# Reading a minibinder's interface with a HicB-like antitoxin

The starting design is a 69-residue minibinder that lays its first and third helices against the target, a HicB-like antitoxin domain-containing protein. Every structure and binding outcome here is computed, with nothing measured experimentally.

Target sequence: MEKYTVVVEKGENGYYIAYVPSIPGCHTQAKTIRQLMERIREAIELCLECGMKPEQKTSFVGVRTVALDGHGTASPA

Starting binder: SLMERILRFIAYNFPNDPNYDPEGSPEEQLAFLKRVRDAQDPRSRRGRDLKRHYGKLIKKLEKAIAEAQ

Modelled complex:
């Protein structure tokens, strides 16, 4: 059973966006999470059938955030 | 069909791209996908991966179009 990390984000127009870090170009969008998960599964299957896989062997470690301040211009709040 | 799956993939991935025409023929959507591949930056790892991946999708769509004729 192959597992793929899926990152889910919500866009400005209320759509959810999903992408697969291990498969560049494998992404989709939908109005609901349920629909999104169905669509990203379909996208993953298609990408793999087409041979879209990364050359490098890397492992997903996680997501980190970095706060920036003092960037030097009128920064947004 | 594979063609329908590829065309649906394009529709979901590029719905707001001004160069994407959802009413376009398979040949027009193929041309769009080639432009997307060519726009990727080959100087970055991600750009090279995207070029390679879109190239594979392009080849599959080309074959599917030829078989439909």
């Amino acid at each position: 059973m192959e597992k793929y990390t899926v990152v889910v984000e919500k866009g400005e127009n209320g759509y959810y966006i999903a992408y697969v870090p291990s498969i560049p170009g494998c992404h989709t969008q939908a109005k609901t999470i349920r629909q999104l998960m169905e669509r990203i599964r379909e996208a993953i299957e298609l990408c793999l059938e087409c041979g879209m896989k990364p050359e490098q062997k890397t492992s997903f470690v996680g997501v980190r955030t970095v706060a920036l301040d003092g960037h030097g211009t009128a920064s947004p709040a | 069909s594979l063609m329908e799956r590829i065309l649906r993939f394009i529709a979901y991935n590029f719905p707001n791209d001004p160069n994407y025409d959802p009413e376009g023929s398979p040949e027009e959507q193929l041309a769009f996908l080639k432009r997307v591949r060519d726009a990727q930056d080959p100087r970055s790892r991600r750009g090279r991966d995207l070029k390679r991946h879109y190239g594979k999708l392009i080849k599959k769509l080309e074959k599917a179009i030829a078989e439909a004729q």

On binder helix 1, Arg5 and Arg8 form salt bridges with target Glu49 and Glu42, while Ile6 and Phe9 rest against target Leu46. Further along, Tyr12 meets target Arg39, and Asn13 hydrogen-bonds to target His27. Binder helix 3 runs past the target's Pro24 loop and its Cys50–Met52 stretch. Each variant is built on, and compared with, the best design so far, called the working design.

## Along both contact helices

What happens when helix 3 receives Y54N and K56Y together?

Predicted affinity rises, and both edits enter the working design. Binder Tyr54 only grazes target Gly25 and His27, and Asn54 has no lasting contact. Tyr56 gives up the lysine's hydrogen bond to the target's Gly51 backbone but covers Cys50 as well as Gly51 and Met52, a largely nonpolar patch that may suit a ring. Binder Tyr12 gains a hydrogen bond to target Glu42, while Asn13 loses its hold on His27. This comparison alone cannot divide the credit.

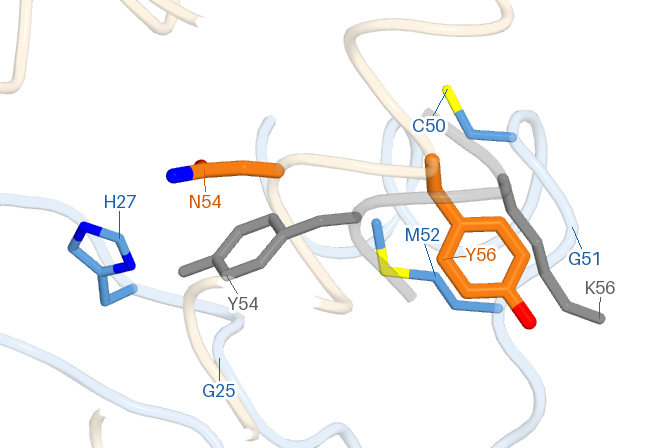
Y54N and K56Y, with old side chains gray, new ones orange, and target Gly25, His27, Cys50, Gly51 and Met52 blue. Only one of the repeated predictions is pictured each time, with dashes for its possible hydrogen bonds; the text follows the consensus of the predictions, so the two can differ.

How does D49T, also on helix 3, fare?

It ranks lower. Threonine touches target Pro24 just as aspartate does, so the local contact does not explain the drop. Among several shifts elsewhere, binder Phe9 leaves target His27 and binder Tyr12 loses its bond to Glu42.

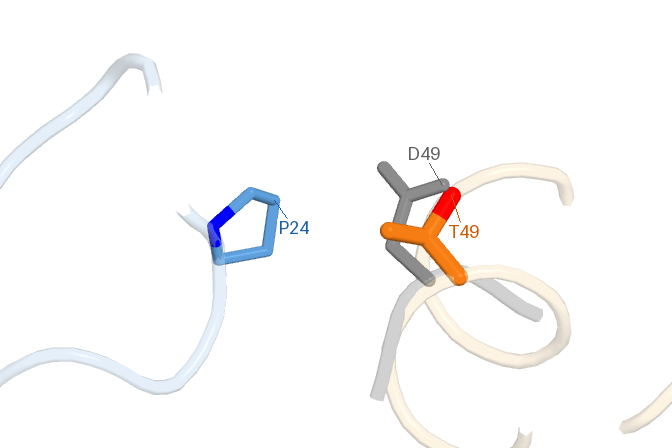
D49T beside target Pro24, with the old binder overlaid on the new pose.

What do R8M and F9V do on helix 1?

Predicted affinity falls sharply. Methionine cannot keep the salt bridge to target Glu42, and valine retains the contact with target Leu46 but no longer reaches His27. New contacts from binder Asn13 and Pro15 apparently do not compensate, and either edit could be responsible.

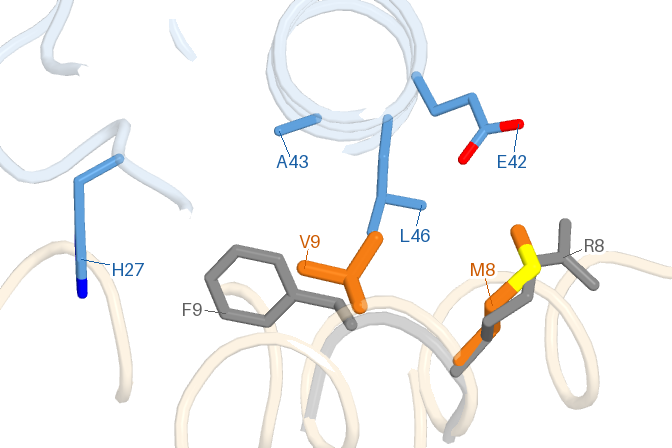
R8M and F9V with target His27, Glu42, Ala43 and Leu46.

Further along helix 1, what follows from Y12Q and N13Y?

The pair is computed to be strongly unfavorable. In the working design, Tyr12 lies against target Arg39 and hydrogen-bonds to Gln29 and Glu42, while Asn13 skims the His27–Gln29 strand. The variant cannot be placed reliably, so losing Tyr12's interactions and crowding that strand are only possible explanations.

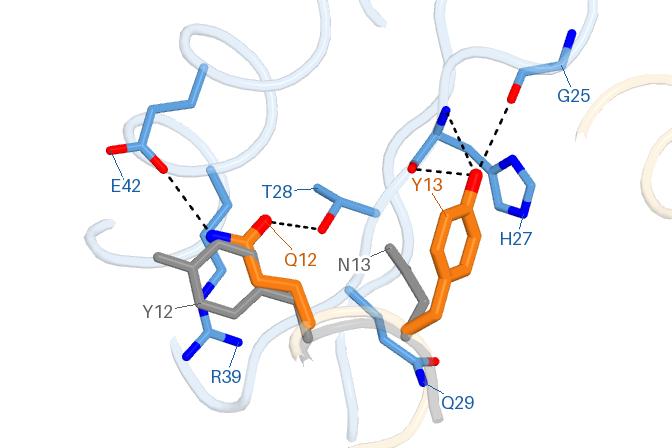
Y12Q and N13Y with target His27, Gln29, Arg39 and Glu42.

Where does N54Y, restoring the starting residue on helix 3, rank?

It ranks higher and is carried forward. Asparagine has no stable partner, whereas tyrosine reaches target His27, probably providing a useful surface for the histidine ring. The working design now differs from the start only by K56Y, which points to that edit as the source of the earlier gain.

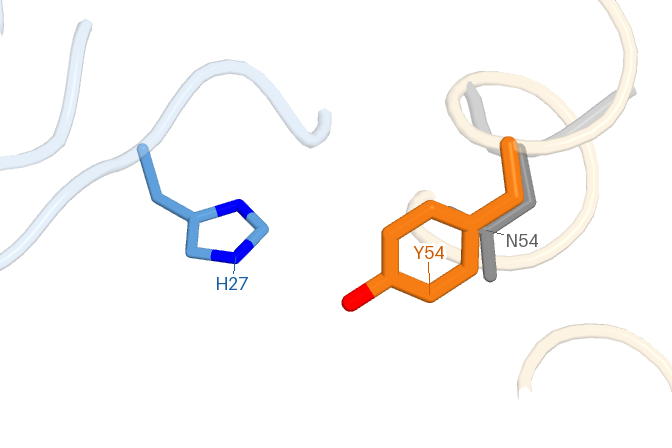
N54Y beside target His27.

Near the beginning of helix 1, what is the effect of L2F?

Predicted affinity holds about level, and Leu2 stays. Phenylalanine settles against target Leu46, Glu49 and Cys50, which leucine only brushes. However, binder Phe9 loses its contact with Leu46, so gains and losses may cancel.

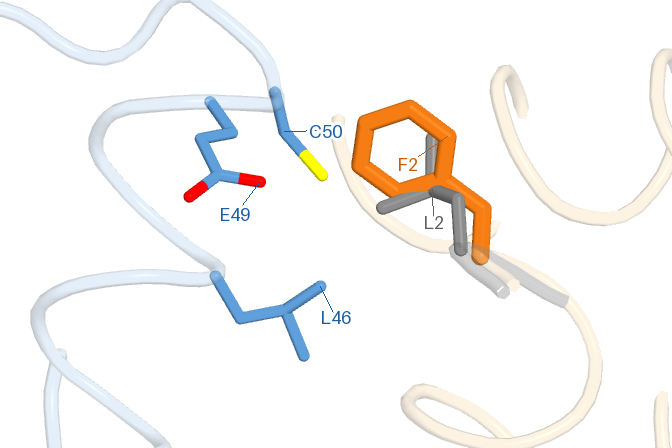
L2F with target Leu46, Glu49 and Cys50.

## Between target Gly25 and Met52

How does R5K on helix 1 combine with H53Q on helix 3?

The combination is computed to be unfavorable. Lysine preserves the salt bridge to target Glu49. Glutamine keeps histidine's contacts with target Gly25 and Met52, reaches Cys47 and hydrogen-bonds to the Gly25 backbone, but binder Leu57 loses touch with Met52. The added bond may come at the expense of nearby packing, though this variant isolates neither edit.

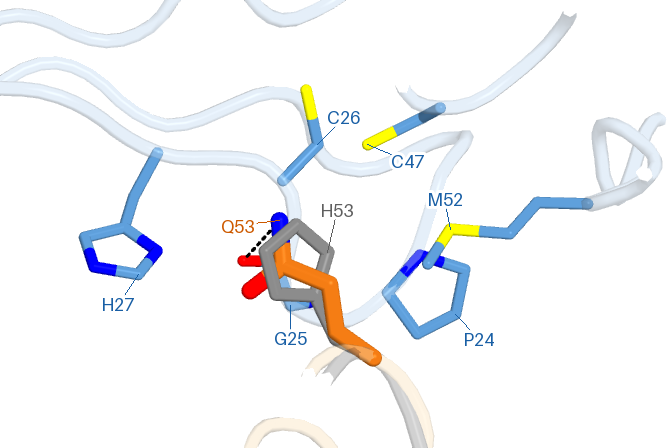
H53Q among target Gly25, Cys47 and Met52.

What about H53A at the same helix 3 position?

Predicted affinity rises, and Ala53 joins the working design. Despite its size, alanine still touches target Gly25 and Met52. Binder Asn13 gains a hydrogen bond to target His27, and Tyr54 trades packing for a hydrogen bond there, although Tyr12 loses its bond to Glu42. A lone methyl group plausibly lets the neighboring residues seat better.

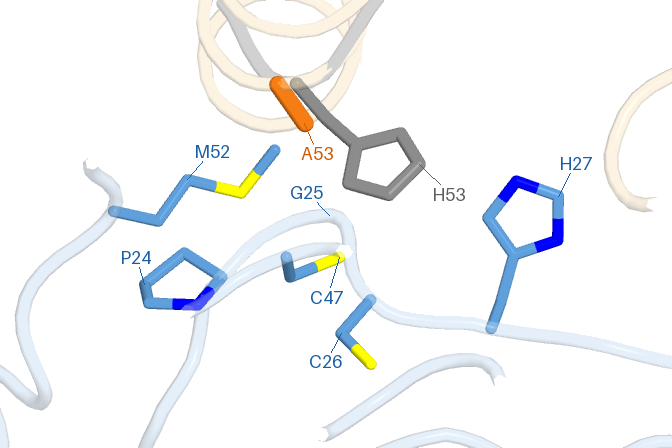
H53A among target Gly25, His27 and Met52.

## Facing the target's helix and strand

What does F9S do in helix 1?

The variant ranks lower. Phenylalanine spans target His27 and Leu46, while the small, polar serine scarcely reaches Leu46. Binder Asn13 and Tyr54 also lose their hydrogen bonds to His27, suggesting that the ring supports its polar neighbors as well as covering nonpolar surface.

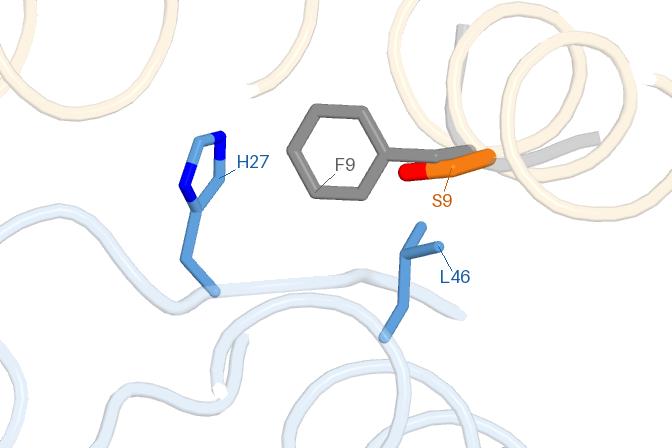
F9S with target His27 and Leu46.

One residue earlier, how does R8G compare?

The ranking is essentially unchanged, and Arg8 is kept. Glycine gives up the salt bridge to target Glu42, but binder Tyr12 picks up a hydrogen bond to that glutamate. This exchange may explain why the bridge is dispensable here.

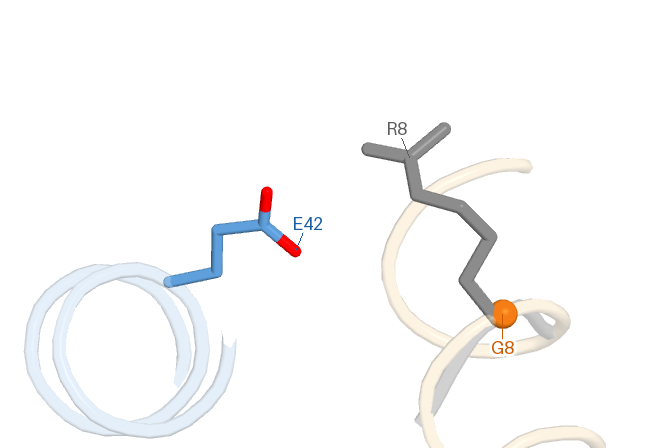
R8G beside target Glu42.

What happens when R5V and R8M replace both of these helix 1 arginines?

Predicted affinity falls steeply. Neither nonpolar replacement can form the salt bridges to target Glu49 and Glu42, and no dependable bound arrangement emerges. Since Arg8 alone can be removed, the cause may be losing Arg5 or both charges at once, though a cost from methionine itself is not excluded.

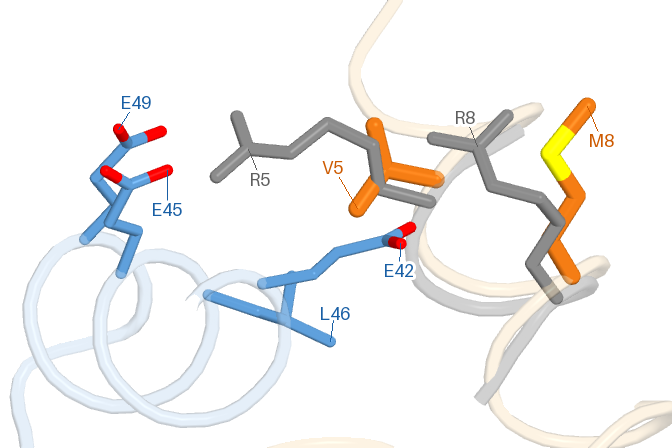
R5V and R8M near target Glu42 and Glu49, with the variant overlaid on the earlier design's pose.

## The target's Gly25 loop and Glu49 region

How does helix 3 respond to A53Y?

This edit is computed to be highly unfavorable. Tyrosine adds target Cys26, His27 and Cys47 to alanine's contacts, yet binder Phe9 comes away from His27 and Leu46, and Asn13 loses its His27 hydrogen bond. The bulky ring seems to win its contacts by displacing more useful ones.

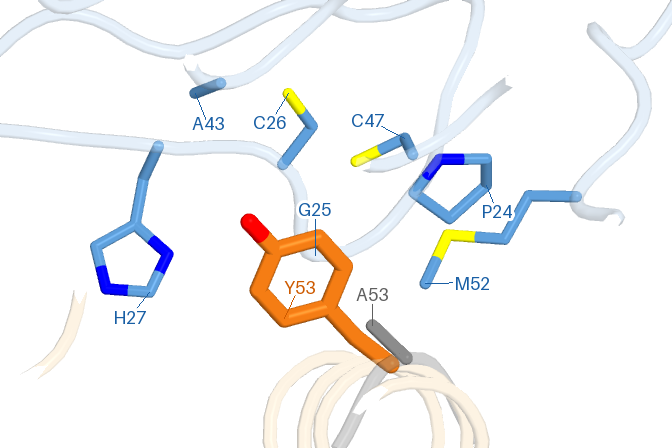
A53Y among target Gly25, Cys26, His27, Cys47 and Met52.

And if A53Y is paired with R5L on helix 1?

The variant ranks far below the working design. Leucine touches target Glu42 in place of arginine's bridge to Glu49. Tyr53 again extends to target Cys26 and Cys47, and binder Asn13 and Tyr54 lose their bonds to His27. Because A53Y is so costly alone, little can be concluded about R5L.

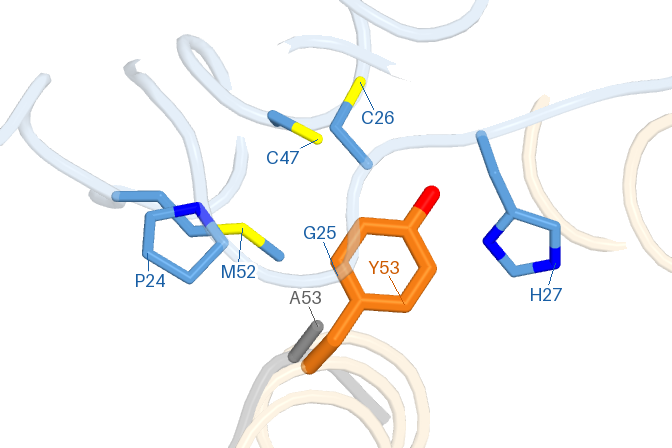
A53Y with target Gly25, Cys26, Cys47 and Met52.

With Ala53 in place, what does L2F do on helix 1?

Once more, predicted affinity hardly moves, and the edit is not retained. The ring makes fuller contact than leucine with target Leu46, Glu49 and Cys50, this time without disturbing binder Phe9. Extra packing at this spot therefore seems to be worth little.

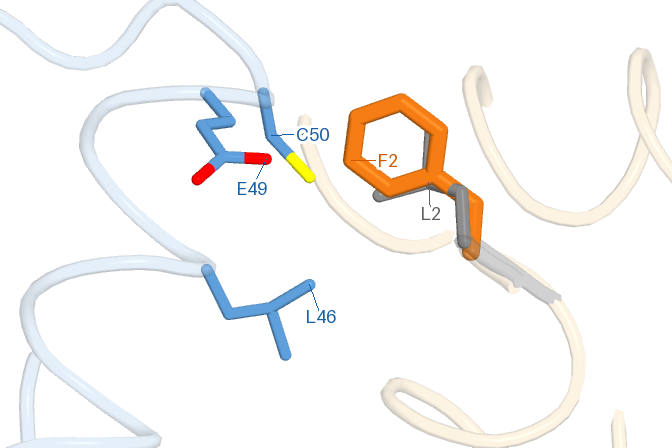
L2F beside target Leu46, Glu49 and Cys50.

How does R5K behave by itself?

It ranks about the same, so Arg5 remains. Both side chains pair with target Glu49, suggesting that either positive group serves. This also makes H53Q the likelier cause of the drop when the two edits are combined.

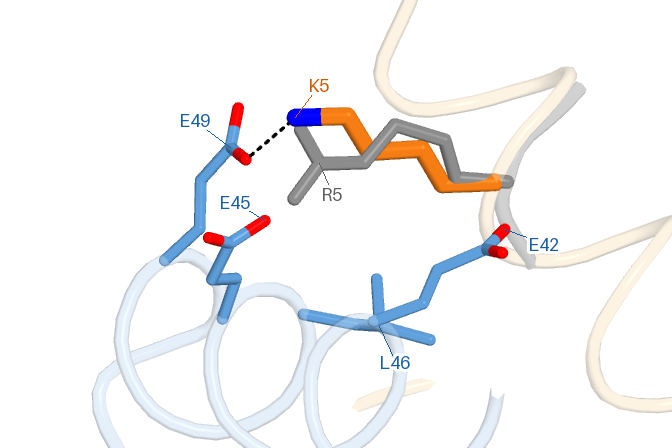
R5K with target Glu42, Glu45, Leu46 and Glu49.

## Around target Pro24, His27 and Cys50

What comes of D49Y on helix 3?

A large fall in predicted affinity follows. Tyrosine keeps the contact with target Pro24 and reaches Glu55, but binder Leu50 and Ala53 both leave target Gly25, and Phe9 leaves His27. The ring may shift the helix off the loop, although bulk would not explain the loss with threonine.

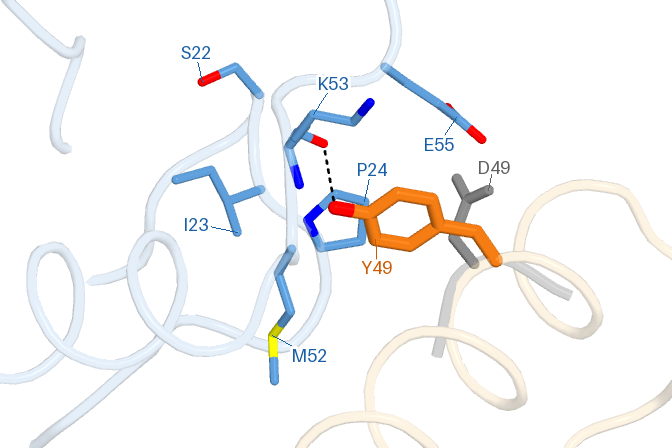
D49Y near target Pro24 and Glu55, with the old binder overlaid on the new pose.

Further along helix 3, where does K60F rank?

It is roughly tied with the working design, which keeps Lys60. Either residue rests against target Cys50, so lysine's hydrocarbon stem may already supply the packing that is useful there.

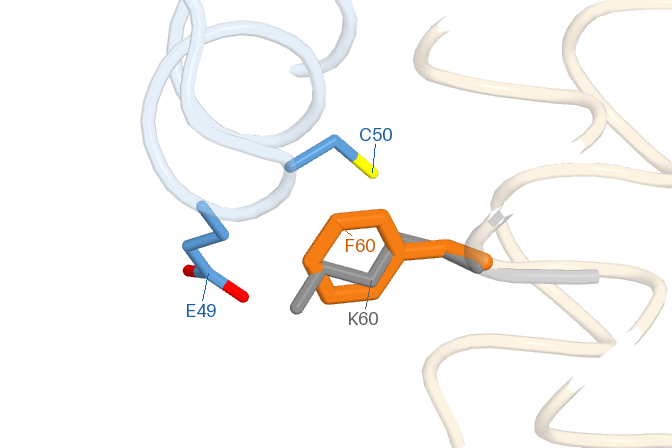
K60F with target Glu49 and Cys50.

What results from F9W on helix 1 together with A53Q on helix 3?

Predicted affinity falls. Tryptophan keeps phenylalanine's contacts, adds target Ala43 and hydrogen-bonds to the His27 backbone. Glutamine adds target Cys47 and a bond to the Gly25 backbone. Meanwhile, binder Asn13 loses His27 and Leu50 loses Gly25. Crowding at position 53 would fit the other variants there, but tryptophan's own effect is unknown.

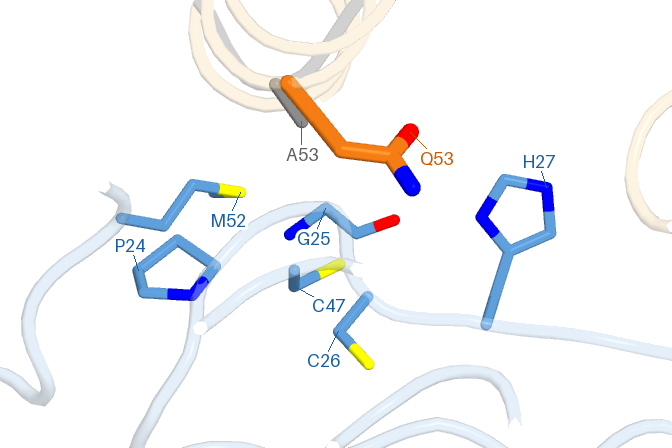
A53Q among target Gly25, Cys47 and Met52.

How do N13H on helix 1 and D49W on helix 3 fare together?

They rank far lower. In the working design, Asn13 hydrogen-bonds to target His27 and Asp49 sits against Pro24, but the variant's placement is too uncertain to reveal new contacts. The result matches other replacements of Asp49 without showing what N13H contributes.

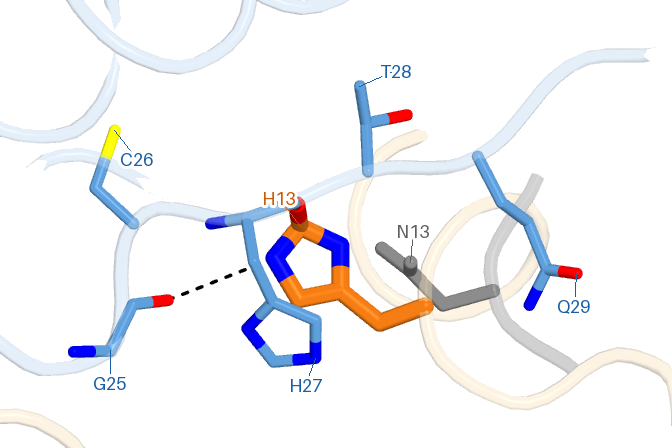
N13H beside target His27, Thr28 and Gln29.

## The whole interface

The best design of the series carries H53A and K56Y, with Tyr54 as in the start. It ranks far above the starting design, and its interface is predicted with confidence.

Final binder: SLMERILRFIAYNFPNDPNYDPEGSPEEQLAFLKRVRDAQDPRSRRGRDLKRAYGYLIKKLEKAIAEAQ

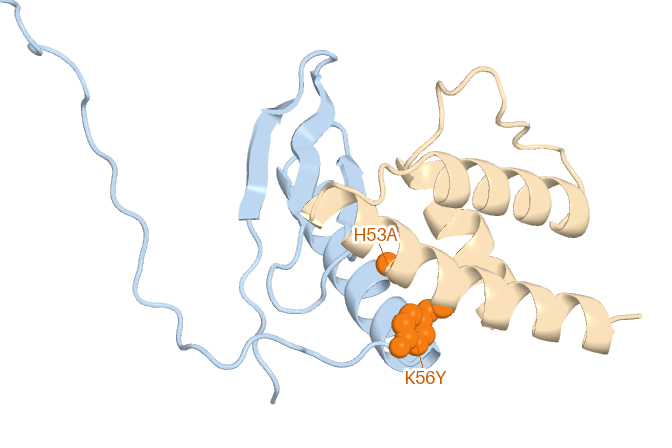
The final complex, with the target pale blue, the binder pale orange, and the H53A and K56Y side chains as orange spheres.

On binder helix 3, the predictions favor a small side chain at position 53, facing target Gly25 and Met52. They favor tyrosine at 54 beside target His27, and another at 56 over target Cys50–Met52, where binder Leu57 also packs. Aspartate is preferred at binder position 49, for reasons the contacts leave unclear.

On helix 1, the predictions favor an aromatic Phe9 spanning target His27 and Leu46. Arginine and lysine serve about equally at position 5, opposite target Glu49. Binder Tyr12 and Asn13 hydrogen-bond to the target's strand and appear worth keeping, though they are edited only in pairs. Positions 2, 8 and 60 each tolerate the single replacement tried.

The predictions argue against bulk at binder position 53, replacing Asp49, shrinking Phe9, or making positions 5 and 8 both nonpolar. They tend to favor side chains that leave the surrounding contacts with target Gly25 and His27 intact over those that simply touch more of the target.